# Reading a Nanobody Interface, One Mutation at a Time

The target is a DUF6176 family protein from Halobacteria, and the chain shown may be one domain of it: MVDAILSKRRVDPEKVDQLRDYFDSLDDRQELFERGLDLEEVYTEAAFLQDDGEGPVLYYYIEQSDDFPPELDREDIDDQDLLELSAEHEAVLNEVCLEPARNGDEERNRFETLFFASTIDRRA

The binder is a nanobody, numbered sequentially along its chain, and it starts from this sequence: DVQLVESGGGLVQAGGSLGLSCAASGTIPRNAIRGWYRQAPGKQREMVATSIGLFMRDYADSAKGRFTISRDNAKNTVYLQMNSLKPEDTAVYYCNYEVLKRGRVIGNYWGQGTQVTVSS

In silico complex, binder last:
Amino acid sequence: MVDAILSKRRVDPEKVDQLRDYFDSLDDRQELFERGLDLEEVYTEAAFLQDDGEGPVLYYYIEQSDDFPPELDREDIDDQDLLELSAEHEAVLNEVCLEPARNGDEERNRFETLFFASTIDRRA
Amino acid sequence: DVQLVESGGGLVQAGGSLGLSCAASGTIPRNAIRGWYRQAPGKQREMVATSIGLFMRDYADSAKGRFTISRDNAKNTVYLQMNSLKPEDTAVYYCNYEVLKRGRVIGNYWGQGTQVTVSS
């Protein structure tokens, strides 16, 4: 089955261009990024930016397989290019966002998933 | 049932390092979000670091560049490496596993905490 997940994080208004530049850079590294998704058992990842009237917000959409995450540990990964991209990705999001993806007992950044359907066969 | 046990706390001088461990017993879904939280006297508990999946780790501003969350799935253990410690890091540190399904919390597990004291 697929676990479709949406989350959001406030973005520092002065760092929106840094966020855009990072995601633009992924166009040249898409095959590497997709290799990471495959390793982690993630089918789809998409990011969206929208001002909600109070400032910029990053919306993050992920489709995970039932096998997410693998039992692999990060230190067992031999692909140094993946490890570097992963570190860059996490560093950029931590720097440009005003809040972490998870913030203690706050639930305002999570969405209840009501429905998912796809014509793409995800049973590989 | 799930139990989380923190260890590795103690007294350390400013600028020093400590490594915390959280051993989990029982069955926890692999997609659990693993985290470290801390609570200083008179303050609310705050997130320090979380780990989601294989690649994504988040840190509070106070921890960035100094703290690293990691895990060992074979030992069912999550770690927090704390470097360049400051007196402001003095708190009880708690590990947390949180399980979501369709955006709702269906499991939320906390350890009993381990004291970290950073002297100036």

The structures and the effects on binding described here all come from computer models, not from measurements.

The site on the target mixes greasy and charged surface. L39, L72, I77, L82 and L93 supply nonpolar area, along with P69 and P70. Around them sit acidic residues such as E40, D73 and E90, and basic ones such as R9, R74, R102 and R110.

In the starting model, the binder's CDR2 lies at the center. Its L54 and F55 pack among L39, L72, I77 and S86, and its R57 forms a salt bridge with E90. CDR1 reaches the loop from D67 to E71 through R30 and N31. CDR3 approaches R102, R110, E112 and T113. Framework residues help too: K64 bonds to the backbone of N94, and N73 to D73.

Each step mutates the working design, which is the best design so far. A mutation is kept only if it is predicted to do better than that design.

## Step 1: R102→K

R102 of the binder sits in CDR3. Its backbone hydrogen-bonds with the backbone of target T113, and its side chain hydrogen-bonds to the backbone of T113 and L114.

The mutation is predicted to be neutral, and the working design stays as it is. K102 keeps the backbone pairing with T113 and packs against that residue, but the side-chain hydrogen bonds are gone. Lysine preserves the positive charge, and the surviving backbone link may be what matters most here.

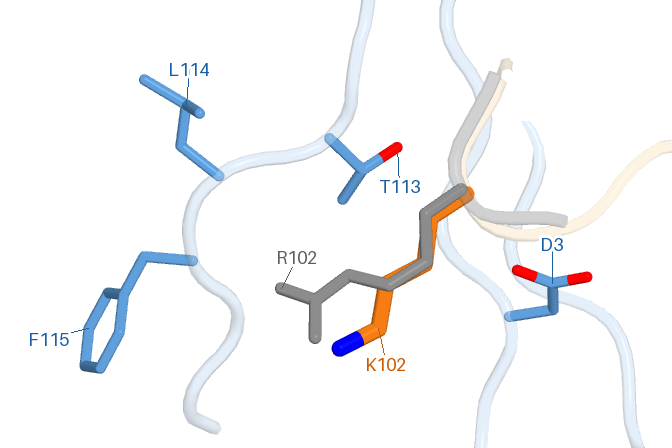
R102→K on the binder, with the old side chain in gray, the new one in orange and target residues D3, T113, L114 and F115 in blue. Throughout, dashed lines are the polar contacts of just the one model drawn; some don't hold up in repeat predictions, and the text doesn't count them.

## Step 2: R30→K

In CDR1, R30 hydrogen-bonds through its side chain to the backbone of target D67 and P69, and packs against P69 and E71.

Predicted affinity is about the same, so R30 stays. K30 makes the same hydrogen bonds and rests on D67 and P69 instead of P69 and E71. Both side chains are long and positively charged, which probably explains why the swap costs so little.

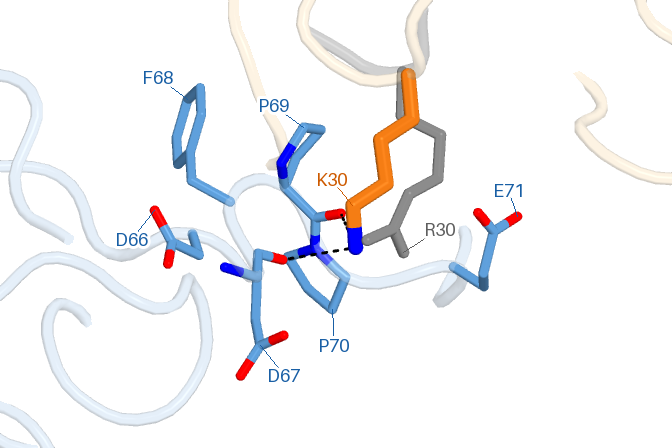
R30→K on the binder, beside target residues D66 to E71.

## Step 3: I33→E

I33, also in CDR1, packs against target R102. The mutation replaces a nonpolar side chain with an acidic one.

The model sees no real change in binding, and I33 remains in the working design. E33 still packs on target R102 and now forms a salt bridge with it. Elsewhere, M56 loses its contact with E90, and R57 its packing on R74. The new charge pairing may roughly offset what is lost.

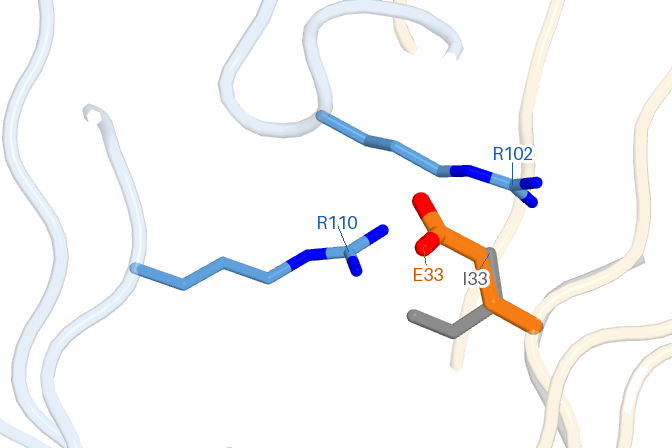
I33→E on the binder, with target residues R102 and R110.

## Step 4: R57→I and L100→V

Two mutations come together here. R57, in CDR2, forms a salt bridge with E90, packs on R74 and E90, and hydrogen-bonds through its backbone to E90 and N94. Its positive charge also lies close to that of R74. L100, in CDR3, packs on R110.

The pair is predicted to impair binding, and neither mutation is kept. The model cannot place the altered binder with confidence, so there are no new contacts to interpret. Isoleucine cannot pair with E90 as arginine does, which may contribute, but the step does not separate the two mutations.

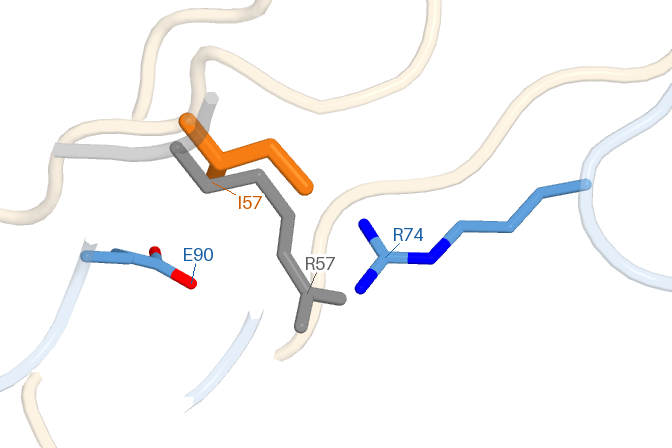
R57→I on the binder, with target residues R74 and E90.

## Step 5: I52→L and R57→K

This step returns to R57, with the same contacts as before, and pairs it with I52, a CDR2 residue that only grazes E40 and target R102. Both replacements are conservative on paper: one nonpolar residue for another, and one positive charge for another.

Predicted affinity is much lower, and the working design is unchanged. Again the model gives no reliable placement. Because lysine keeps the charge, charge alone does not account for the result, and the responsible mutation cannot be identified.

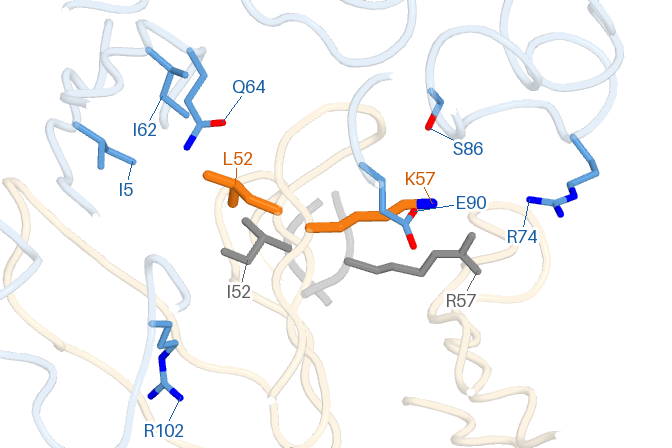
I52→L and R57→K on the binder, with target residues I5, I62, Q64, R74, S86, E90 and R102.

## Step 6: V105→E

V105 lies in CDR3, at the edge of the interface, with only slight contact to target E107 and R110.

The mutation is predicted to be neutral, so V105 is retained. E105 makes no steady contact with the target, although nearby N96 gains a hydrogen bond to target R102. The original valine contributes little, so there is probably little to lose.

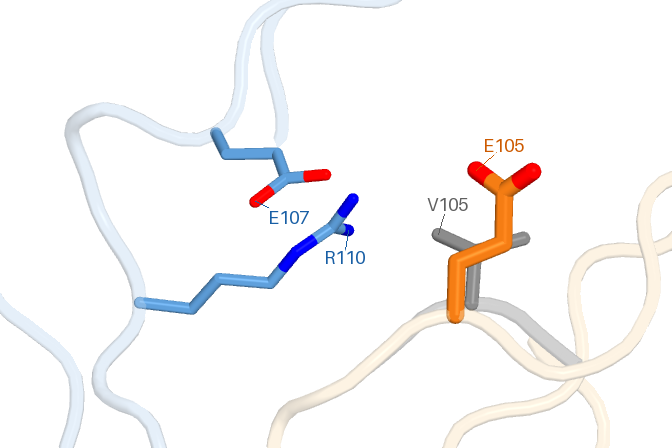
V105→E on the binder, with target residues E107 and R110.

## Step 7: R102→G

Here the binder's R102 loses its side chain altogether. In the working design that side chain bonds to the backbone of T113 and L114, while the residue's own backbone pairs with T113.

Binding is predicted to be essentially unchanged, and R102 stays. G102 keeps the backbone pairing with T113 and adds a backbone hydrogen bond to D3. Binder R104 loses its salt bridge with E112, while R30 gains one with D67. As with lysine in step 1, the backbone link survives, which may be why the side chain seems dispensable.

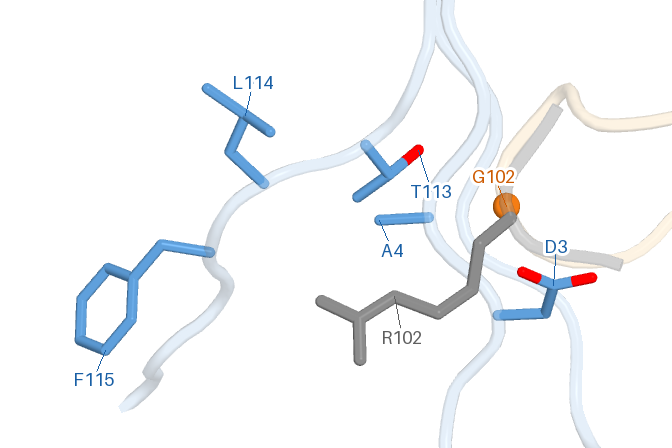
R102→G on the binder, with target residues D3, A4, T113, L114 and F115.

## Step 8: D58→V

D58, in CDR2, forms a salt bridge with target R9, packs on P100, and hydrogen-bonds through its side chain to the backbone of A101. Valine can make neither of those polar contacts.

The mutation is predicted to improve binding, and V58 joins the working design. V58 packs on R9, and Y37 gains a hydrogen bond to E106. Some contacts disappear, including the salt bridge between E98 and target R102. The contact list alone would not forecast this gain; perhaps a nonpolar side chain suits this spot better than a charged one.

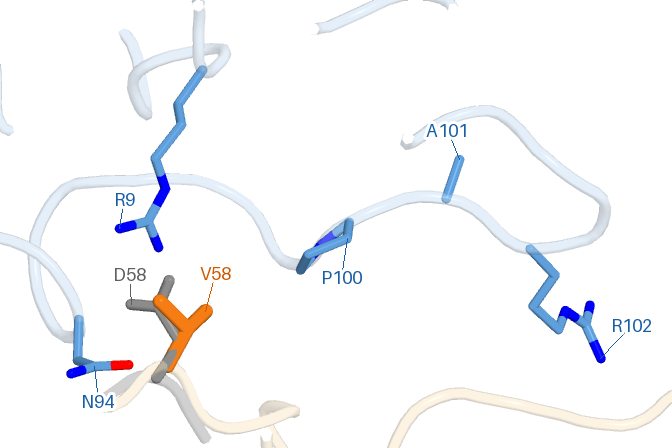
D58→V on the binder, with target residues R9, N94, P100, A101 and R102.

## Step 9: I52→N and E98→Q

I52 still only grazes E40. E98, in CDR3, forms a salt bridge with R110. The step makes I52 polar and removes the charge from E98 while keeping its side chain similar in size.

Together the two are predicted to be beneficial, and both are carried forward. N52 lightly touches E40 and F68, while Q98 exchanges the salt bridge for a hydrogen bond to R110. Glutamine can stay engaged without a charge, but the improvement cannot be assigned to either mutation.

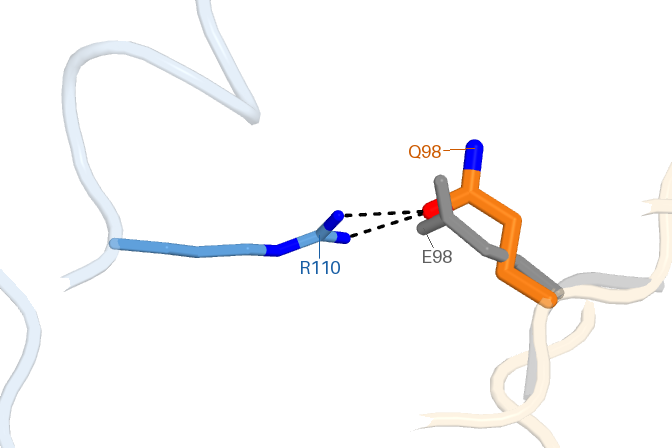
E98→Q on the binder, with target residue R110.

## Step 10: L54→F

L54, in CDR2, packs on L39, E40, P70 and L72, and its backbone hydrogen-bonds to E40 and R74. The mutation trades a branched nonpolar side chain for a larger aromatic one.

It is predicted to be strongly deleterious, so L54 remains. Oddly, F54 keeps all of those contacts and adds I77. The losses are nearby: F55 gives up its backbone hydrogen bond to R74, and N73 its packing on D73. These changes do not fully explain so large a drop, though the bulkier ring may fit less comfortably.

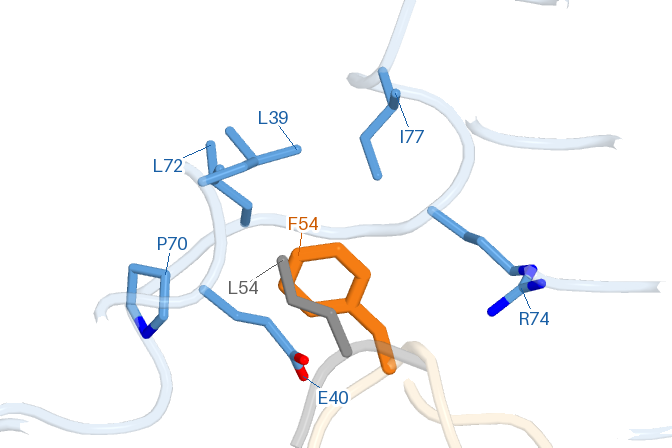
L54→F on the binder, with target residues L39, E40, P70, L72, R74 and I77.

## Step 11: G103→K

G103 sits in CDR3 and makes only light contact with R110, F111 and T113. Lysine adds a long, positively charged side chain.

Predicted binding is far weaker, and G103 is retained. The model finds no dependable placement for the variant. A likely difficulty is the added bulk, along with a second positive charge near R110.

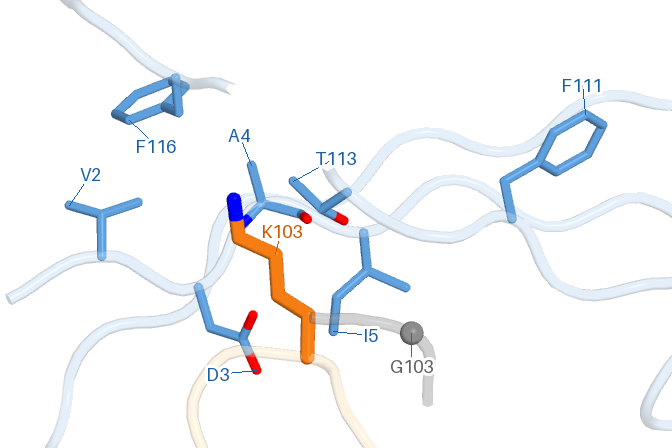
G103→K, with the variant laid onto the earlier design's pose, near target residues V2, D3, A4, I5, F111, T113 and F116.

## Step 12: R57→E

This time R57 changes alone, and its charge is reversed. The arginine pairs with E90, packs on R74 and E90, and hydrogen-bonds through its backbone to N94.

The mutation is predicted to impair binding severely, so R57 stays. E57 does form a salt bridge with R74, but the pairing with E90 and the backbone bond to N94 are lost. So are the contacts of N31 with F68 and of F55 with L82. One new salt bridge does not appear to compensate, perhaps because E57 now brings a negative charge toward E90.

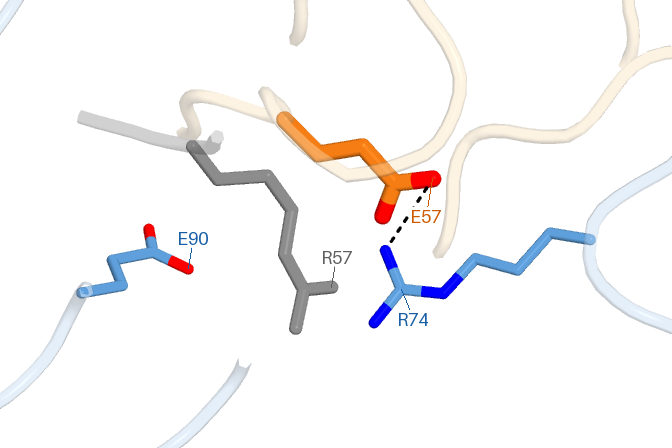
R57→E on the binder, with target residues R74 and E90.

## Step 13: F55→D

F55, in CDR2, packs on E40, I77, L82 and S86, and its backbone hydrogen-bonds to R74. Aspartate is smaller and negatively charged.

Predicted affinity falls sharply, and F55 is kept. No trustworthy pose emerges for the variant. Aspartate cannot replace the aromatic packing on I77 and L82, and its charge is a poor match for nearby E40.

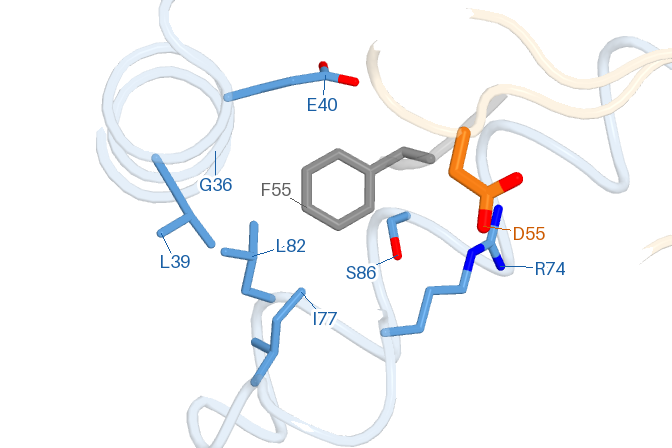
F55→D, with the variant laid onto the earlier design's pose, near target residues G36, L39, E40, R74, I77, L82 and S86.

## Step 14: R30→W and L54→F

In the working design, R30 bonds to the backbone of D67 and forms a salt bridge with E71. L54 packs on L39, E40, P70 and L72. Both become large aromatic residues.

The combination is predicted to be highly deleterious, and neither mutation is adopted. W30 packs on P69 and P70, but F54 keeps only a slight contact with E40, and N31 loses F68. L54→F was already harmful by itself in step 10, so this result says little about tryptophan at position 30.

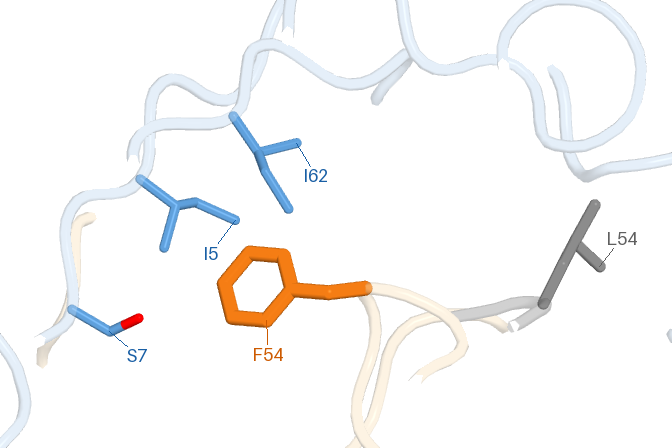
L54→F, with the old binder laid onto the new pose, near target residues I5, S7 and I62.

## Step 15: V58→W

V58, introduced in step 8, packs on R9 and E99. Tryptophan keeps the position largely nonpolar but is much larger and aromatic.

The mutation is predicted to be beneficial, and W58 enters the working design. It packs on R9, L93, N94 and C97. Around it, M56 regains contact with L93, and R71 hydrogen-bonds through its side chain to the backbone of L72. The larger surface probably lets W58 cover more of the target than valine could.

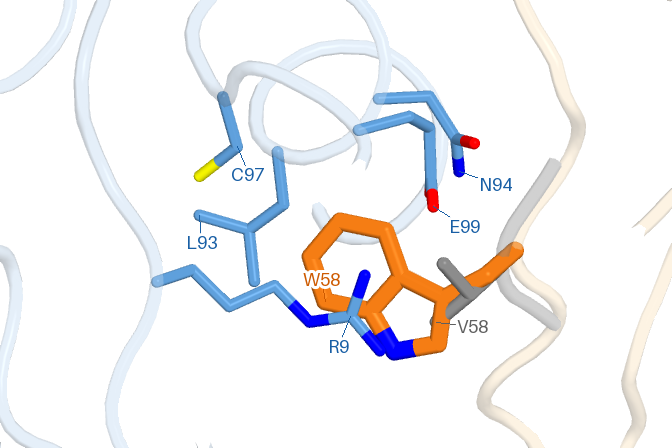
V58→W on the binder, with target residues R9, L93, N94, C97 and E99.

## The final design

The best design overall is the one that emerges from step 15. It differs from the start by I52→N, D58→W and E98→Q, and its predicted affinity is far higher: DVQLVESGGGLVQAGGSLGLSCAASGTIPRNAIRGWYRQAPGKQREMVATSNGLFMRWYADSAKGRFTISRDNAKNTVYLQMNSLKPEDTAVYYCNYQVLKRGRVIGNYWGQGTQVTVSS

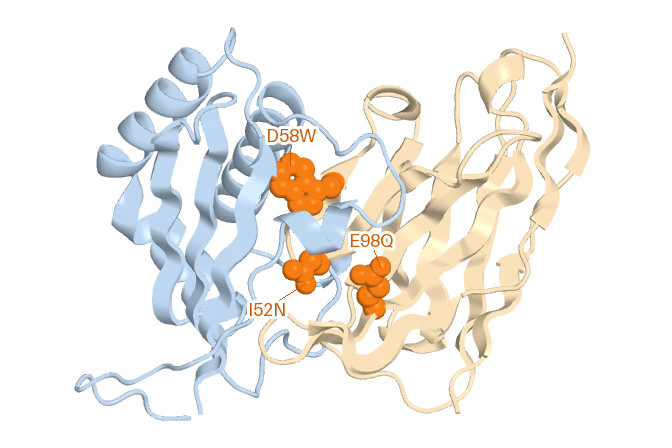
The whole final complex, with the target in pale blue, the binder in pale orange, and the side chains that differ from the start as orange spheres.

## What this target wants from a binder

The predictions favor a CDR2 that presents nonpolar side chains to the target's greasy patch. Position 54 favors leucine over phenylalanine, even though both are nonpolar. Position 55 favors an aromatic residue over an acidic one, beside I77 and L82. At position 58, valine is preferred to aspartate and tryptophan to valine, so a large nonpolar side chain looks best near R9 and L93.

Position 57 favors arginine, between E90 and R74. Glutamate there is clearly unfavorable; isoleucine and lysine also appear in failed designs, but only alongside other mutations. Glycine at 103 is best left alone, at least where lysine is the alternative.

Other positions are more forgiving. Position 30 accepts either arginine or lysine beside the D67 to E71 loop. Position 102 tolerates lysine or even glycine, with its backbone link to T113 intact. Glutamate is tolerated at 33 and at 105. Asparagine at 52 and glutamine at 98 are favored as a pair, and their separate contributions remain open.

The main things to avoid are acidic residues at 55 and 57, added bulk at 54, and a long charged side chain at 103. Contact counting is not enough: phenylalanine at 54 keeps its neighbors and still does badly, while losing a salt bridge at 58 accompanies a predicted gain.